Scientist: The target is dihydrolipoyl dehydrogenase from Bacteria.

Target sequence, possibly one domain of the protein: MSESIKLIYKILKILEQSMDYPEFDVDRLSPEALGISASRRDALLEMLLKKGYIDGIEVKKYIGDKYNTVIGIENIKITIDGLEYLEDNSLMKKAANLAKGIAEIVS

Starting antibody Fv, heavy chain (HC) and light chain (LC), each numbered sequentially from its first residue: VH: QVQLVQSGAEVKKPGSSVKVSCKASGGTSNKYFLSWVRQAPGQGLEWMGRIITSYGTANYAQKFQGRVTITADKSTSTAYMELSSLRSEDTAVYYCARGLGGGELSLLGFAYWGQGTLVTVSS VL: DIQMTQSPSSVSASVGDRVTITCRASQGSSLFLAWYQQTPGKAPKLLIYAASTLQSGVPSRFSGSGSGTDFTLTISSLQPEDFATYYCQQKYLRKYTFGPGTKVDIK

Computed backbone of the complex, before any changes:
């Protein structure tokens, strides 16, 4: 599983867990917390938006920039399609984690 | 292993400003959160604010909004906290602090602390 | 900014005693709940993060529990080096708040 696919799963999992709270903690999707550049973080969010797995953000295009910029991340939310993506992929993640003895998603 | 080394103690007059530095060493990433925490003599810990280095932006506790400025210089791995309009009640030890590691662990708890910088405000 | 309380404000105890300290946070989650130990003249030391996860190098006599708004630090058998002040800490959104502290003194 590619590093970007692992991050996409992690992003959606964070958003699913955050549904229990009235406001989203944007730090959990920061470049620092994901361990990636700001441009890669924004690119992943744009991909998720285009797939319909997330909503509530805006993508801004600046002339001359190679990558778009995400605005409004505090309004980000997971969609039904995003939740279905998590469910479809959770069995593969559980099988891999059981083989390694890893509990990283539980907490 | 991250180490945080702060600038030395300072004595300041009321109404002036102080700028404390915090230099990181030990193979640190350029992408991190760094907080400033102070402790007045005999008192508890008080979170002042933090910087997000990827964007160069900071967040502050309401009590310090308007008086504190937190910045970082990525090229020197050094963060700064500047507190203006000093009063005698600003006499405290000022700490810089960082989270456990990279990624999500950077949010979970302050595992690395500077040695502290005593700032004394007296006339 | 969130409201944090700790109870008791101080406790006198003997070596070998079980000590329980409670913390209440008006906002936040167990994911961001941390406990610190501080001895006079030194920087605080992280004991527990995510409410119940023991930091590396911290003795197993320390444990943390709780969820929602109420959290507990327990020292199962107090040792001479445990006489210190203990702080809880919560993160809500982009801000951190420390509890007022609990001083553990020798009886």
């Amino acid at each position: 599983m590619s590093e970007s696919i692992k991050l996409i799963y992690k992003i959606l999992k964070i958003l699913e867990q955050s549904m229990d709270y009235p406001e989203f903690d944007v730090d959990r999707l920061s470049p620092e917390a994901l361990g990636i550049s700001a441009s890669r973080r924004d690119a992943l969010l744009e991909m998720l938006l285009k797939k319909g797995y997330i909503d509530g953000i805006e993508v801004k295009k600046y002339i001359g920039d190679k990558y778009n910029t995400v605005i409004g991340i505090e309004n980000i939310k997971i969609t039904i399609d995003g939740l279905e993506y998590l469910e479809d992929n959770s069995l593969m993640k559980k099988a891999a984690n059981l083989a390694k003895g890893i509990a990283e998603i539980v907490s | 292993q991250v180490q945080l080394v702060q600038s030395g103690a300072e004595v300041k007059k009321p109404g002036s400003s102080v700028k404390v530095s915090c230099k990181a060493s030990g193979g640190t990433s350029n992408k991190y959160f760094l907080s400033w925490v102070r402790q007045a003599p005999g008192q508890g810990l008080e979170w002042m604010g933090r910087i997000i280095t990827s964007y160069g932006t900071a967040n502050y506790a309401q009590k310090f909004q308007g008086r504190v400025t937190i910045t970082a210089d990525k090229s020197t791995s050094t963060a700064y906290m500047e507190l203006s309009s000093l009063r005698s009640e600003d006499t405290a030890v000022y700490y810089c602090a960082r989270g456990l590691g990279g990624g999500e662990l950077s949010l979970l708890g302050f595992a690395y602390w500077g040695q502290g910088t005593l700032v004394t405000v007296s006339s | 900014d969130i409201q944090m309380t700790q109870s008791p404000s101080s406790v006198s105890a003997s070596v070998g005693d079980r000590v329980t300290i409670t913390c209440r946070a008006s906002q936040g989650s167990s994911l961001f709940l941390a406990w610190y130990q501080q001895t006079p003249g030194k920087a605080p030391k992280l004991l527990i993060y995510a409410a119940s996860t023991l930091q590396s190098g911290v003795p197993s006599r320390f444990s943390g529990s709780g969820s929602g708004t109420d959290f507990t630090l327990t020292i199962s058998s107090l040792q001479p080096e445990d006489f210190a002040t203990y702080y809880c800490q919560q993160k809500y959104l982009r801000k951190y708040t420390f509890g007022p502290g609990t001083k553990v003194d020798i009886k």

Every structure and outcome discussed here is a prediction model's reading of the interface, computed and not measured in a lab. The first variant joins HC I52L, in CDR-H2, with LC R94E, in CDR-L3. What happens?

Colleague: I52L + R94E is predicted to weaken binding strongly, so the starting antibody remains the working design. HC Ile52 had rested against target Glu32, and LC Arg94 against target Val26. In the variant, the model can no longer settle how the antibody sits. One likely problem is that Glu94 brings negative charge close to target Asp25 and Asp27, but the pair was not split, so neither mutation can be blamed alone.

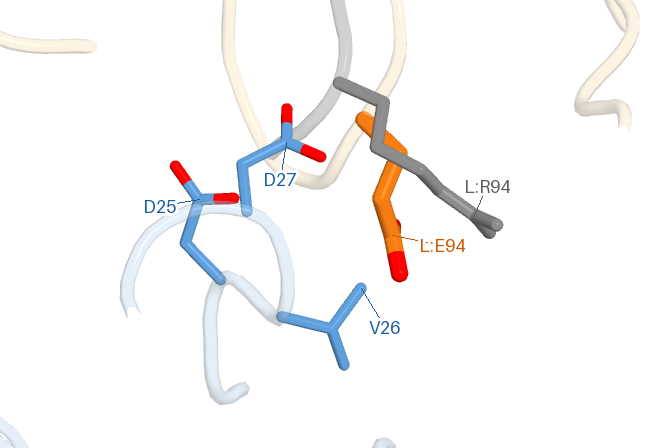
Close-up of LC R94E, with the old side chain gray, the new one orange and target residues Asp25, Val26 and Asp27 blue. These views use one predicted model apiece and draw its polar contacts as dashes; a bond that most other predictions lack is treated as absent in the text.

Scientist: Next is G102D in CDR-H3 of the HC. Does a charged side chain in place of glycine matter?

Colleague: G102D is predicted to leave binding essentially unchanged, and it is not carried forward. Gly102 had no lasting contact with the target, and Asp102 has none either. A position that faces no target residue probably has little direct say in binding.

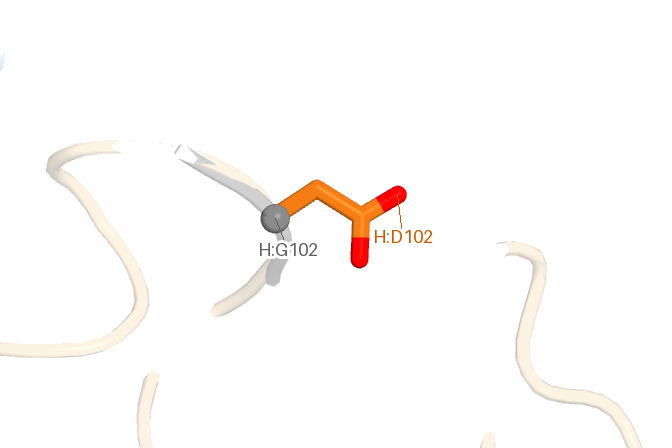
Close-up of HC G102D, where no target residue is close enough to be drawn.

Scientist: The third variant carries two HC mutations, Y55K in CDR-H2 and E104Y in CDR-H3. How does it fare?

Colleague: Y55K + E104Y is predicted to weaken binding greatly, and the working design stays as it was. Tyr55 had lain against target Pro31 and Ala38 and hydrogen-bonded to target Arg41. Glu104 had formed salt bridges with target Lys10 and Arg28, plus a backbone-to-backbone hydrogen bond with target Ala33. With both replaced, no reliable placement emerges. Lys55 would put positive charge near Arg41, and Tyr104 cannot supply the lost negative charge. Either could hurt, and the variant does not separate them.

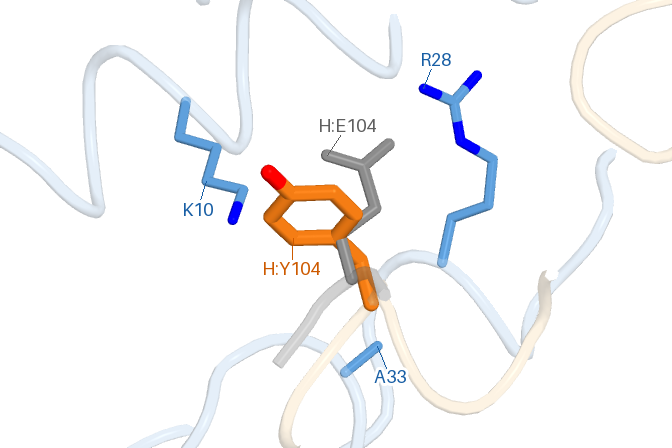
Close-up of HC E104Y, laid onto the earlier design's pose, with target residues Lys10, Arg28 and Ala33.

Scientist: What does S29F do, in CDR-H1 of the HC?

Colleague: S29F is predicted to weaken binding, so Ser29 stays. Neither the serine nor the phenylalanine keeps a contact with the target. The losses are at other HC residues: Lys31 leaves target Glu32 and Ile36, and the backbone of Thr53 gives up its hydrogen bond to Glu32. A bulky ring may be disturbing the loops around it, though that is an inference.

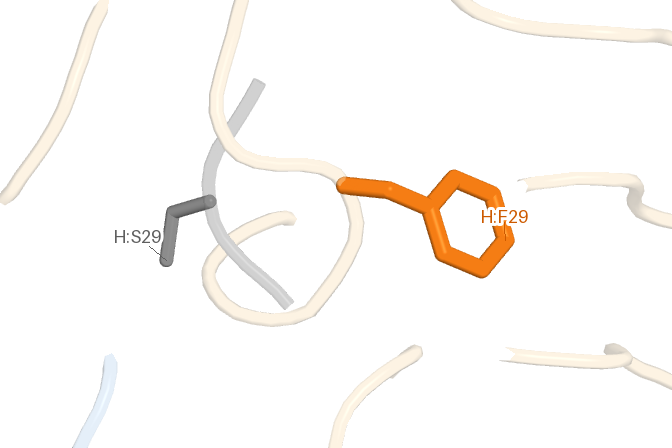
Close-up of HC S29F, with the old binder laid onto the new pose and no target residue close enough to be drawn.

Scientist: Now F33K, also in CDR-H1. Lysine would bring positive charge towards an acidic part of the target.

Colleague: F33K is predicted to weaken binding severely, and Phe33 is kept. The phenylalanine had nestled against target Asp27 and Glu32, and with lysine the model finds no dependable pose. Opposite charges should attract, so the result suggests that the broad aromatic ring matters more here than a positive charge.

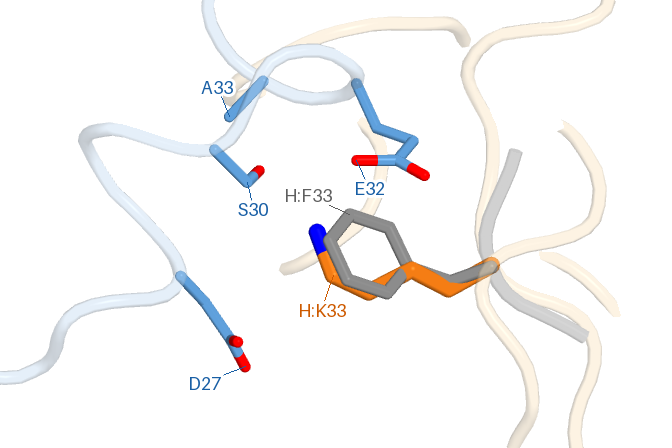
Close-up of HC F33K, laid onto the earlier design's pose, with target residues Asp27, Ser30, Glu32 and Ala33.

Scientist: The sixth variant combines Y32M in CDR-H1 with G103A in CDR-H3, both in the HC. What is the outcome?

Colleague: Y32M + G103A is predicted to weaken binding, and neither mutation is kept. Residue 32 grazes target Glu32 before and after, and residue 103 keeps its backbone-to-backbone hydrogen bond with that same glutamate. What disappears is the contact of HC Lys31 with target Glu32 and Ile36. The loss of the tyrosine ring beside Lys31 may contribute, but the two mutations were made together and cannot be told apart.

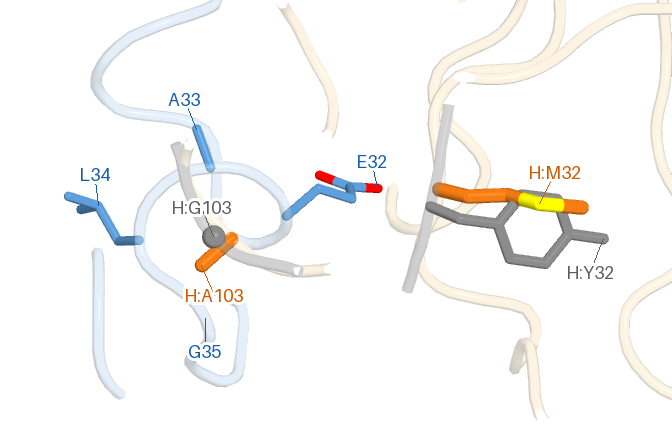
Close-up of HC Y32M and G103A, with target residues Glu32, Ala33, Leu34 and Gly35.

Scientist: How about S106T, in CDR-H3 of the HC?

Colleague: S106T is predicted to make no real difference, so the working design keeps Ser106. The serine only brushed target Glu32 and Ala33, while the slightly larger threonine sits more firmly against Glu32. Elsewhere, HC Phe33 picks up target Ser30 and LC Arg94 loses Val26. These small gains and losses may roughly cancel.

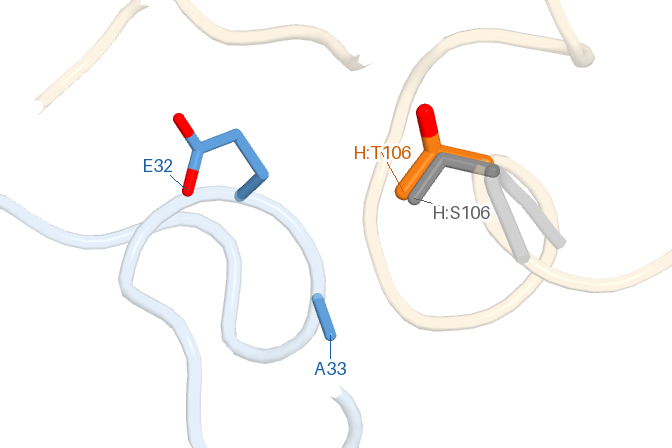
Close-up of HC S106T, with target residues Glu32 and Ala33.

Scientist: On the light chain, what does S29E in CDR-L1 do?

Colleague: S29E is predicted to strengthen binding, and it is carried forward into the working design. Ser29 had rested against target Tyr21. Glu29 keeps that contact and adds a salt bridge with target Arg28. The new pairing of opposite charges is the likeliest reason for the gain.

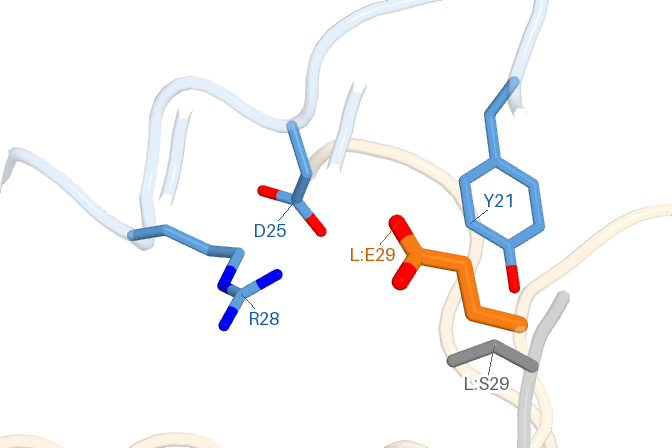
Close-up of LC S29E, with target residues Tyr21, Asp25 and Arg28.

Scientist: With Glu29 in place, what does T53H in CDR-H2 of the HC do?

Colleague: T53H is predicted to weaken binding, so Thr53 remains. The backbone of Thr53 hydrogen-bonds to target Glu32. His53 loses that bond and finds no lasting contact of its own. Since the bond never involved the threonine side chain, the bulkier histidine may have shifted the loop.

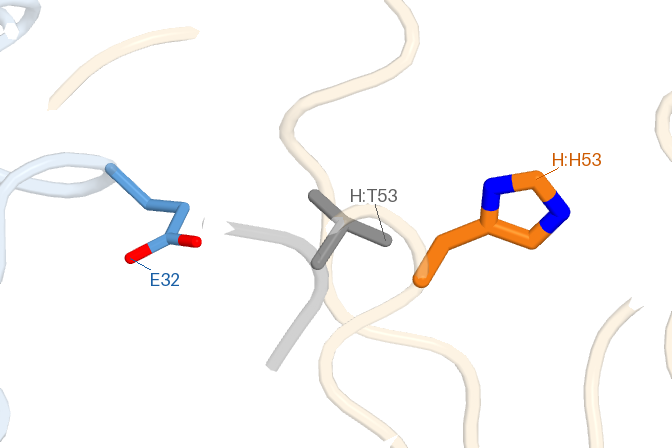
Close-up of HC T53H, with target residue Glu32.

Scientist: And L107R, in CDR-H3 of the HC?

Colleague: L107R is predicted to weaken binding drastically, and the leucine is retained. Leu107 had lain against target Asp27, Arg28 and Ala33; with arginine, the modelled complex loses any trustworthy arrangement. A likely reason is that a greasy side chain gives way to a long charged one, close to the target's own Arg28.

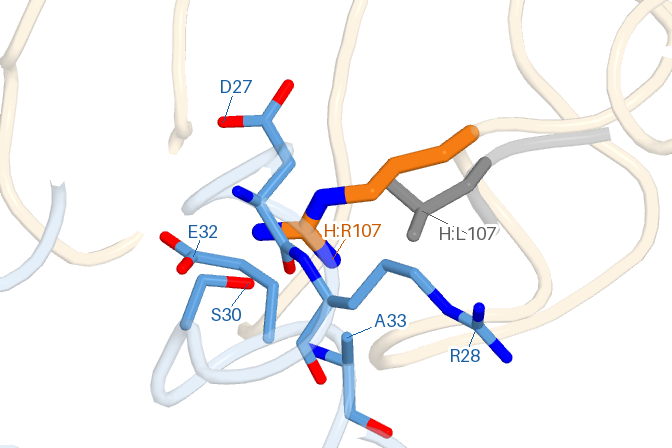
Close-up of HC L107R, laid onto the earlier design's pose, with target residues Asp27, Arg28, Ser30, Glu32 and Ala33.

Scientist: Back to HC position 106, this time with S106K. What changes?

Colleague: S106K is predicted to leave binding about where it was, and it is not adopted. Ser106 made only glancing contact with target Glu32 and Ala33, and Lys106 holds neither. Meanwhile HC Glu104 gains a salt bridge with target Arg28. That may offset the little that is lost.

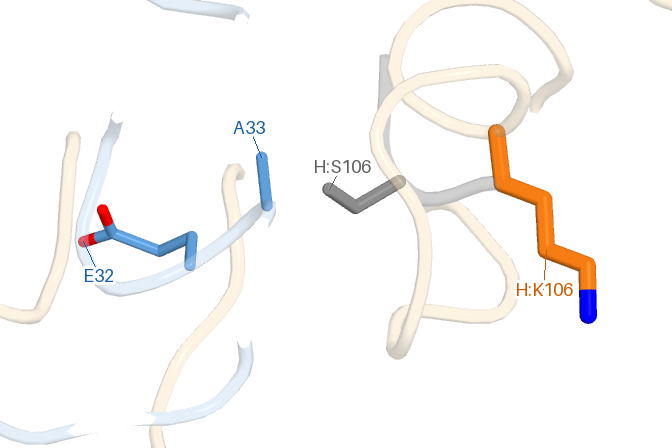
Close-up of HC S106K, with target residues Glu32 and Ala33.

Scientist: What about Y32Q, in CDR-H1 of the HC?

Colleague: Y32Q is predicted to weaken binding, so Tyr32 stays. The tyrosine touched target Glu32 only lightly, and glutamine does not hold on to it. HC Ile52 and Tyr55 now reach Glu32, but HC Lys31 drops away from Glu32 and Ile36, and the Thr53 backbone loses its hydrogen bond to Glu32. Tyrosine's ring may help support this region in a way glutamine cannot.

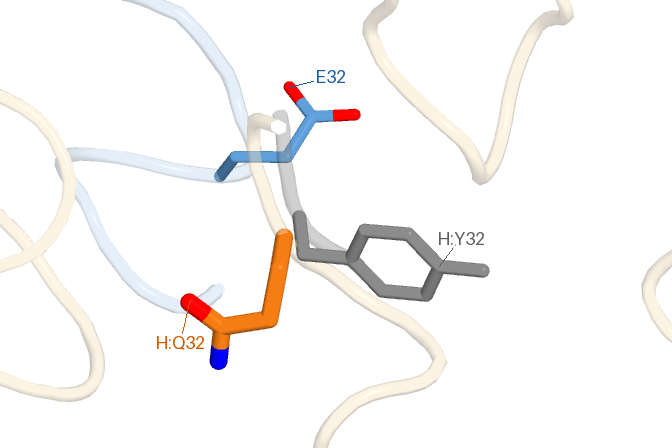
Close-up of HC Y32Q, with target residue Glu32.

Scientist: R94A trims a long, charged side chain in CDR-L3 of the LC. What is the effect?

Colleague: R94A is predicted to strengthen binding, and it joins S29E in the working design. Arg94 had brushed target Val26 and Asp27; Ala94 touches only Asp27, and lightly. The gain is next door, where LC Leu93 now also sits against target Asp25. A smaller residue at 94 may give Leu93 room to do so.

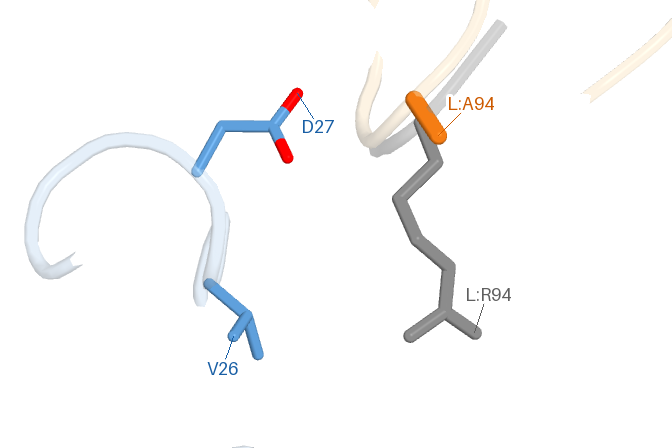
Close-up of LC R94A, with target residues Val26 and Asp27.

Scientist: The next variant pairs R50F, in CDR-H2 of the HC, with L31I, in CDR-L1 of the LC. What does it do?

Colleague: R50F + L31I is predicted to weaken binding very markedly, and both original residues stay. Arg50 had held a salt bridge with target Asp27, while LC Leu31 only skimmed target Arg28. Afterwards the model cannot place the antibody with any certainty. Phenylalanine has no charge to offer Asp27, which probably counts, but this pair alone does not prove it.

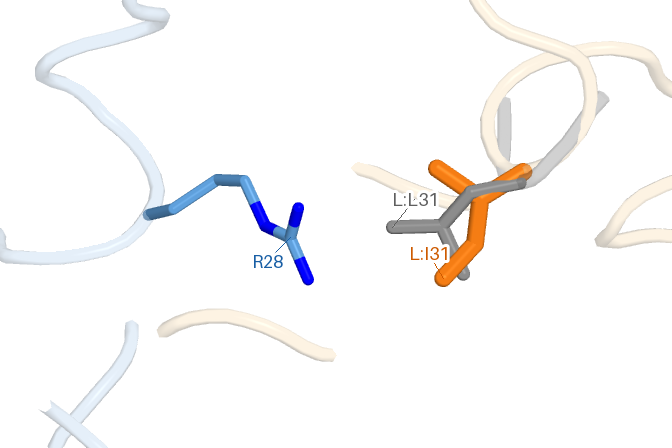
Close-up of LC L31I, laid onto the earlier design's pose, with target residue Arg28.

Scientist: Then S106R in CDR-H3 of the HC, together with F32Y in CDR-L1 of the LC?

Colleague: S106R + F32Y is predicted to weaken binding by a wide margin, and neither is adopted. Yet new contacts do form: the Arg106 side chain hydrogen-bonds to the backbone of target Glu32, and LC Tyr32 hydrogen-bonds to target Asp25. In exchange, LC residue 32 gives up its place against target Arg28. The contacts do not account for so large a drop, and the mutations were not tested apart.

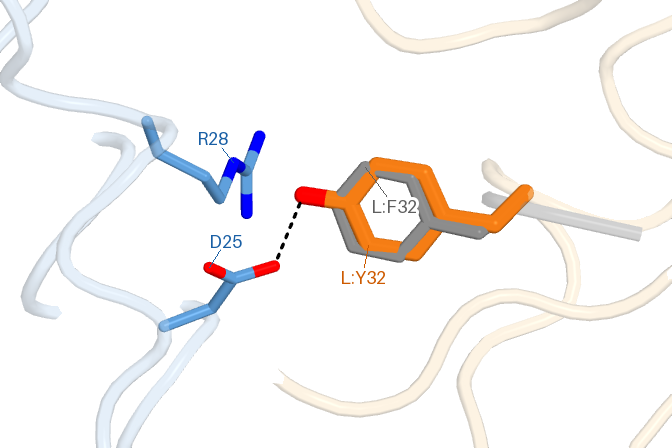
Close-up of LC F32Y, with target residues Asp25 and Arg28.

Scientist: What does R50S, in CDR-H2 of the HC, do by itself?

Colleague: R50S is predicted to weaken binding profoundly, so Arg50 is kept. Its salt bridge with target Asp27 goes, and no believable pose replaces the old one. Serine is short and uncharged, so the likely lesson is that Asp27 needs a positive partner here. This variant isolates position 50, which the R50F pair could not.

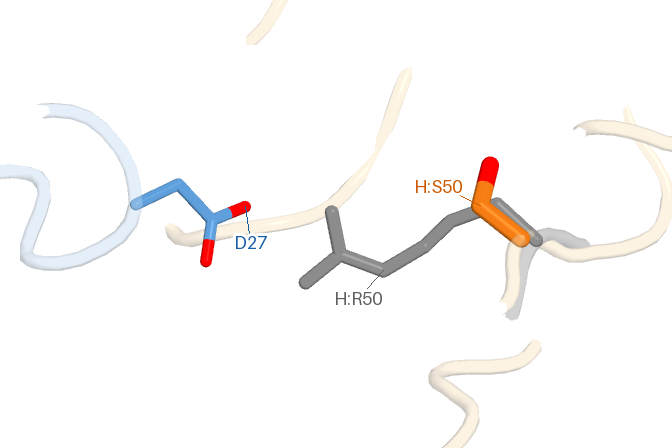
Close-up of HC R50S, with target residue Asp27.

Scientist: Next, G102D in CDR-H3 of the HC comes with E29Q in CDR-L1 of the LC. Where does that lead?

Colleague: G102D + E29Q is predicted to strengthen binding, and both mutations enter the working design. Gln29 stays against target Tyr21 but loses the salt bridge with target Arg28. HC residue 102 still meets nothing on the target, while HC Lys31 now also reaches target Pro31. That extra contact may help, but it hardly explains the gain in full, and the credit cannot be divided.

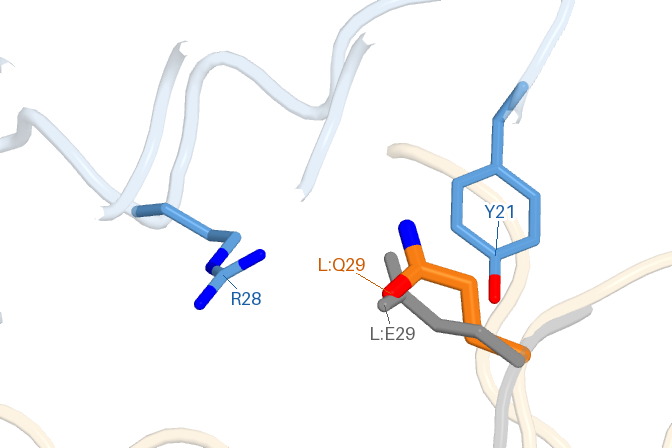
Close-up of LC E29Q, with target residues Tyr21 and Arg28.

Scientist: That was the last variant. Which design is best overall?

Colleague: This last one, which carries HC G102D with LC S29Q and R94A relative to the start. It is predicted to bind far more strongly than the starting antibody, and its modelled interface is confident.

Final design, HC and LC: VH: QVQLVQSGAEVKKPGSSVKVSCKASGGTSNKYFLSWVRQAPGQGLEWMGRIITSYGTANYAQKFQGRVTITADKSTSTAYMELSSLRSEDTAVYYCARGLGDGELSLLGFAYWGQGTLVTVSS VL: DIQMTQSPSSVSASVGDRVTITCRASQGQSLFLAWYQQTPGKAPKLLIYAASTLQSGVPSRFSGSGSGTDFTLTISSLQPEDFATYYCQQKYLAKYTFGPGTKVDIK

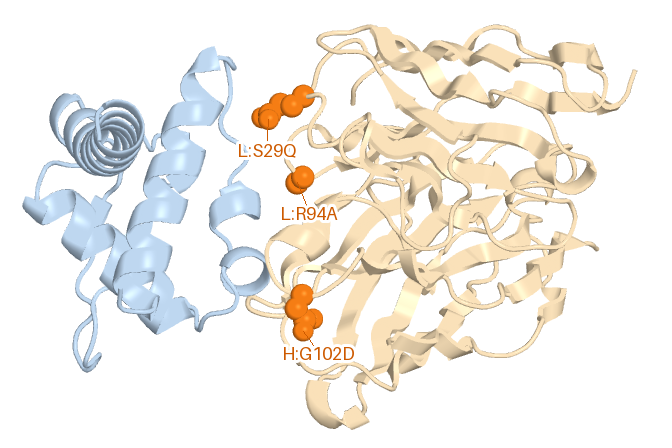
The whole final complex, with the target pale blue, the binder pale orange and the side chains that differ from the start shown as orange spheres.

Scientist: So what does this target want from a binder?

Colleague: The predictions favor a precise fit around an acidic patch, target Asp25, Asp27 and Glu32, with Arg28 in its midst. HC position 50 needs a positive side chain for Asp27. HC 33 wants an aromatic ring and HC 107 a greasy residue; a positive charge at either is predicted to be ruinous, so charge helps only in the right place. LC Lys91 also forms salt bridges with Asp25 and Asp27, and is best left alone, though no variant tests it.

Around Glu32, the predictions favor keeping HC Thr53, whose backbone bonds to it, a small residue at HC 29 and tyrosine at HC 32. HC Ile52, Tyr55 and Glu104 and LC Phe32 look worth keeping too, but they changed only alongside other mutations.

HC 106 tolerates threonine or lysine; arginine there remains unclear. LC 94 favors small alanine, and glutamate is a risk, though it was tried only in a pair. LC 29 does well with a polar residue against target Tyr21: glutamate beats serine, while glutamine's further gain came together with G102D.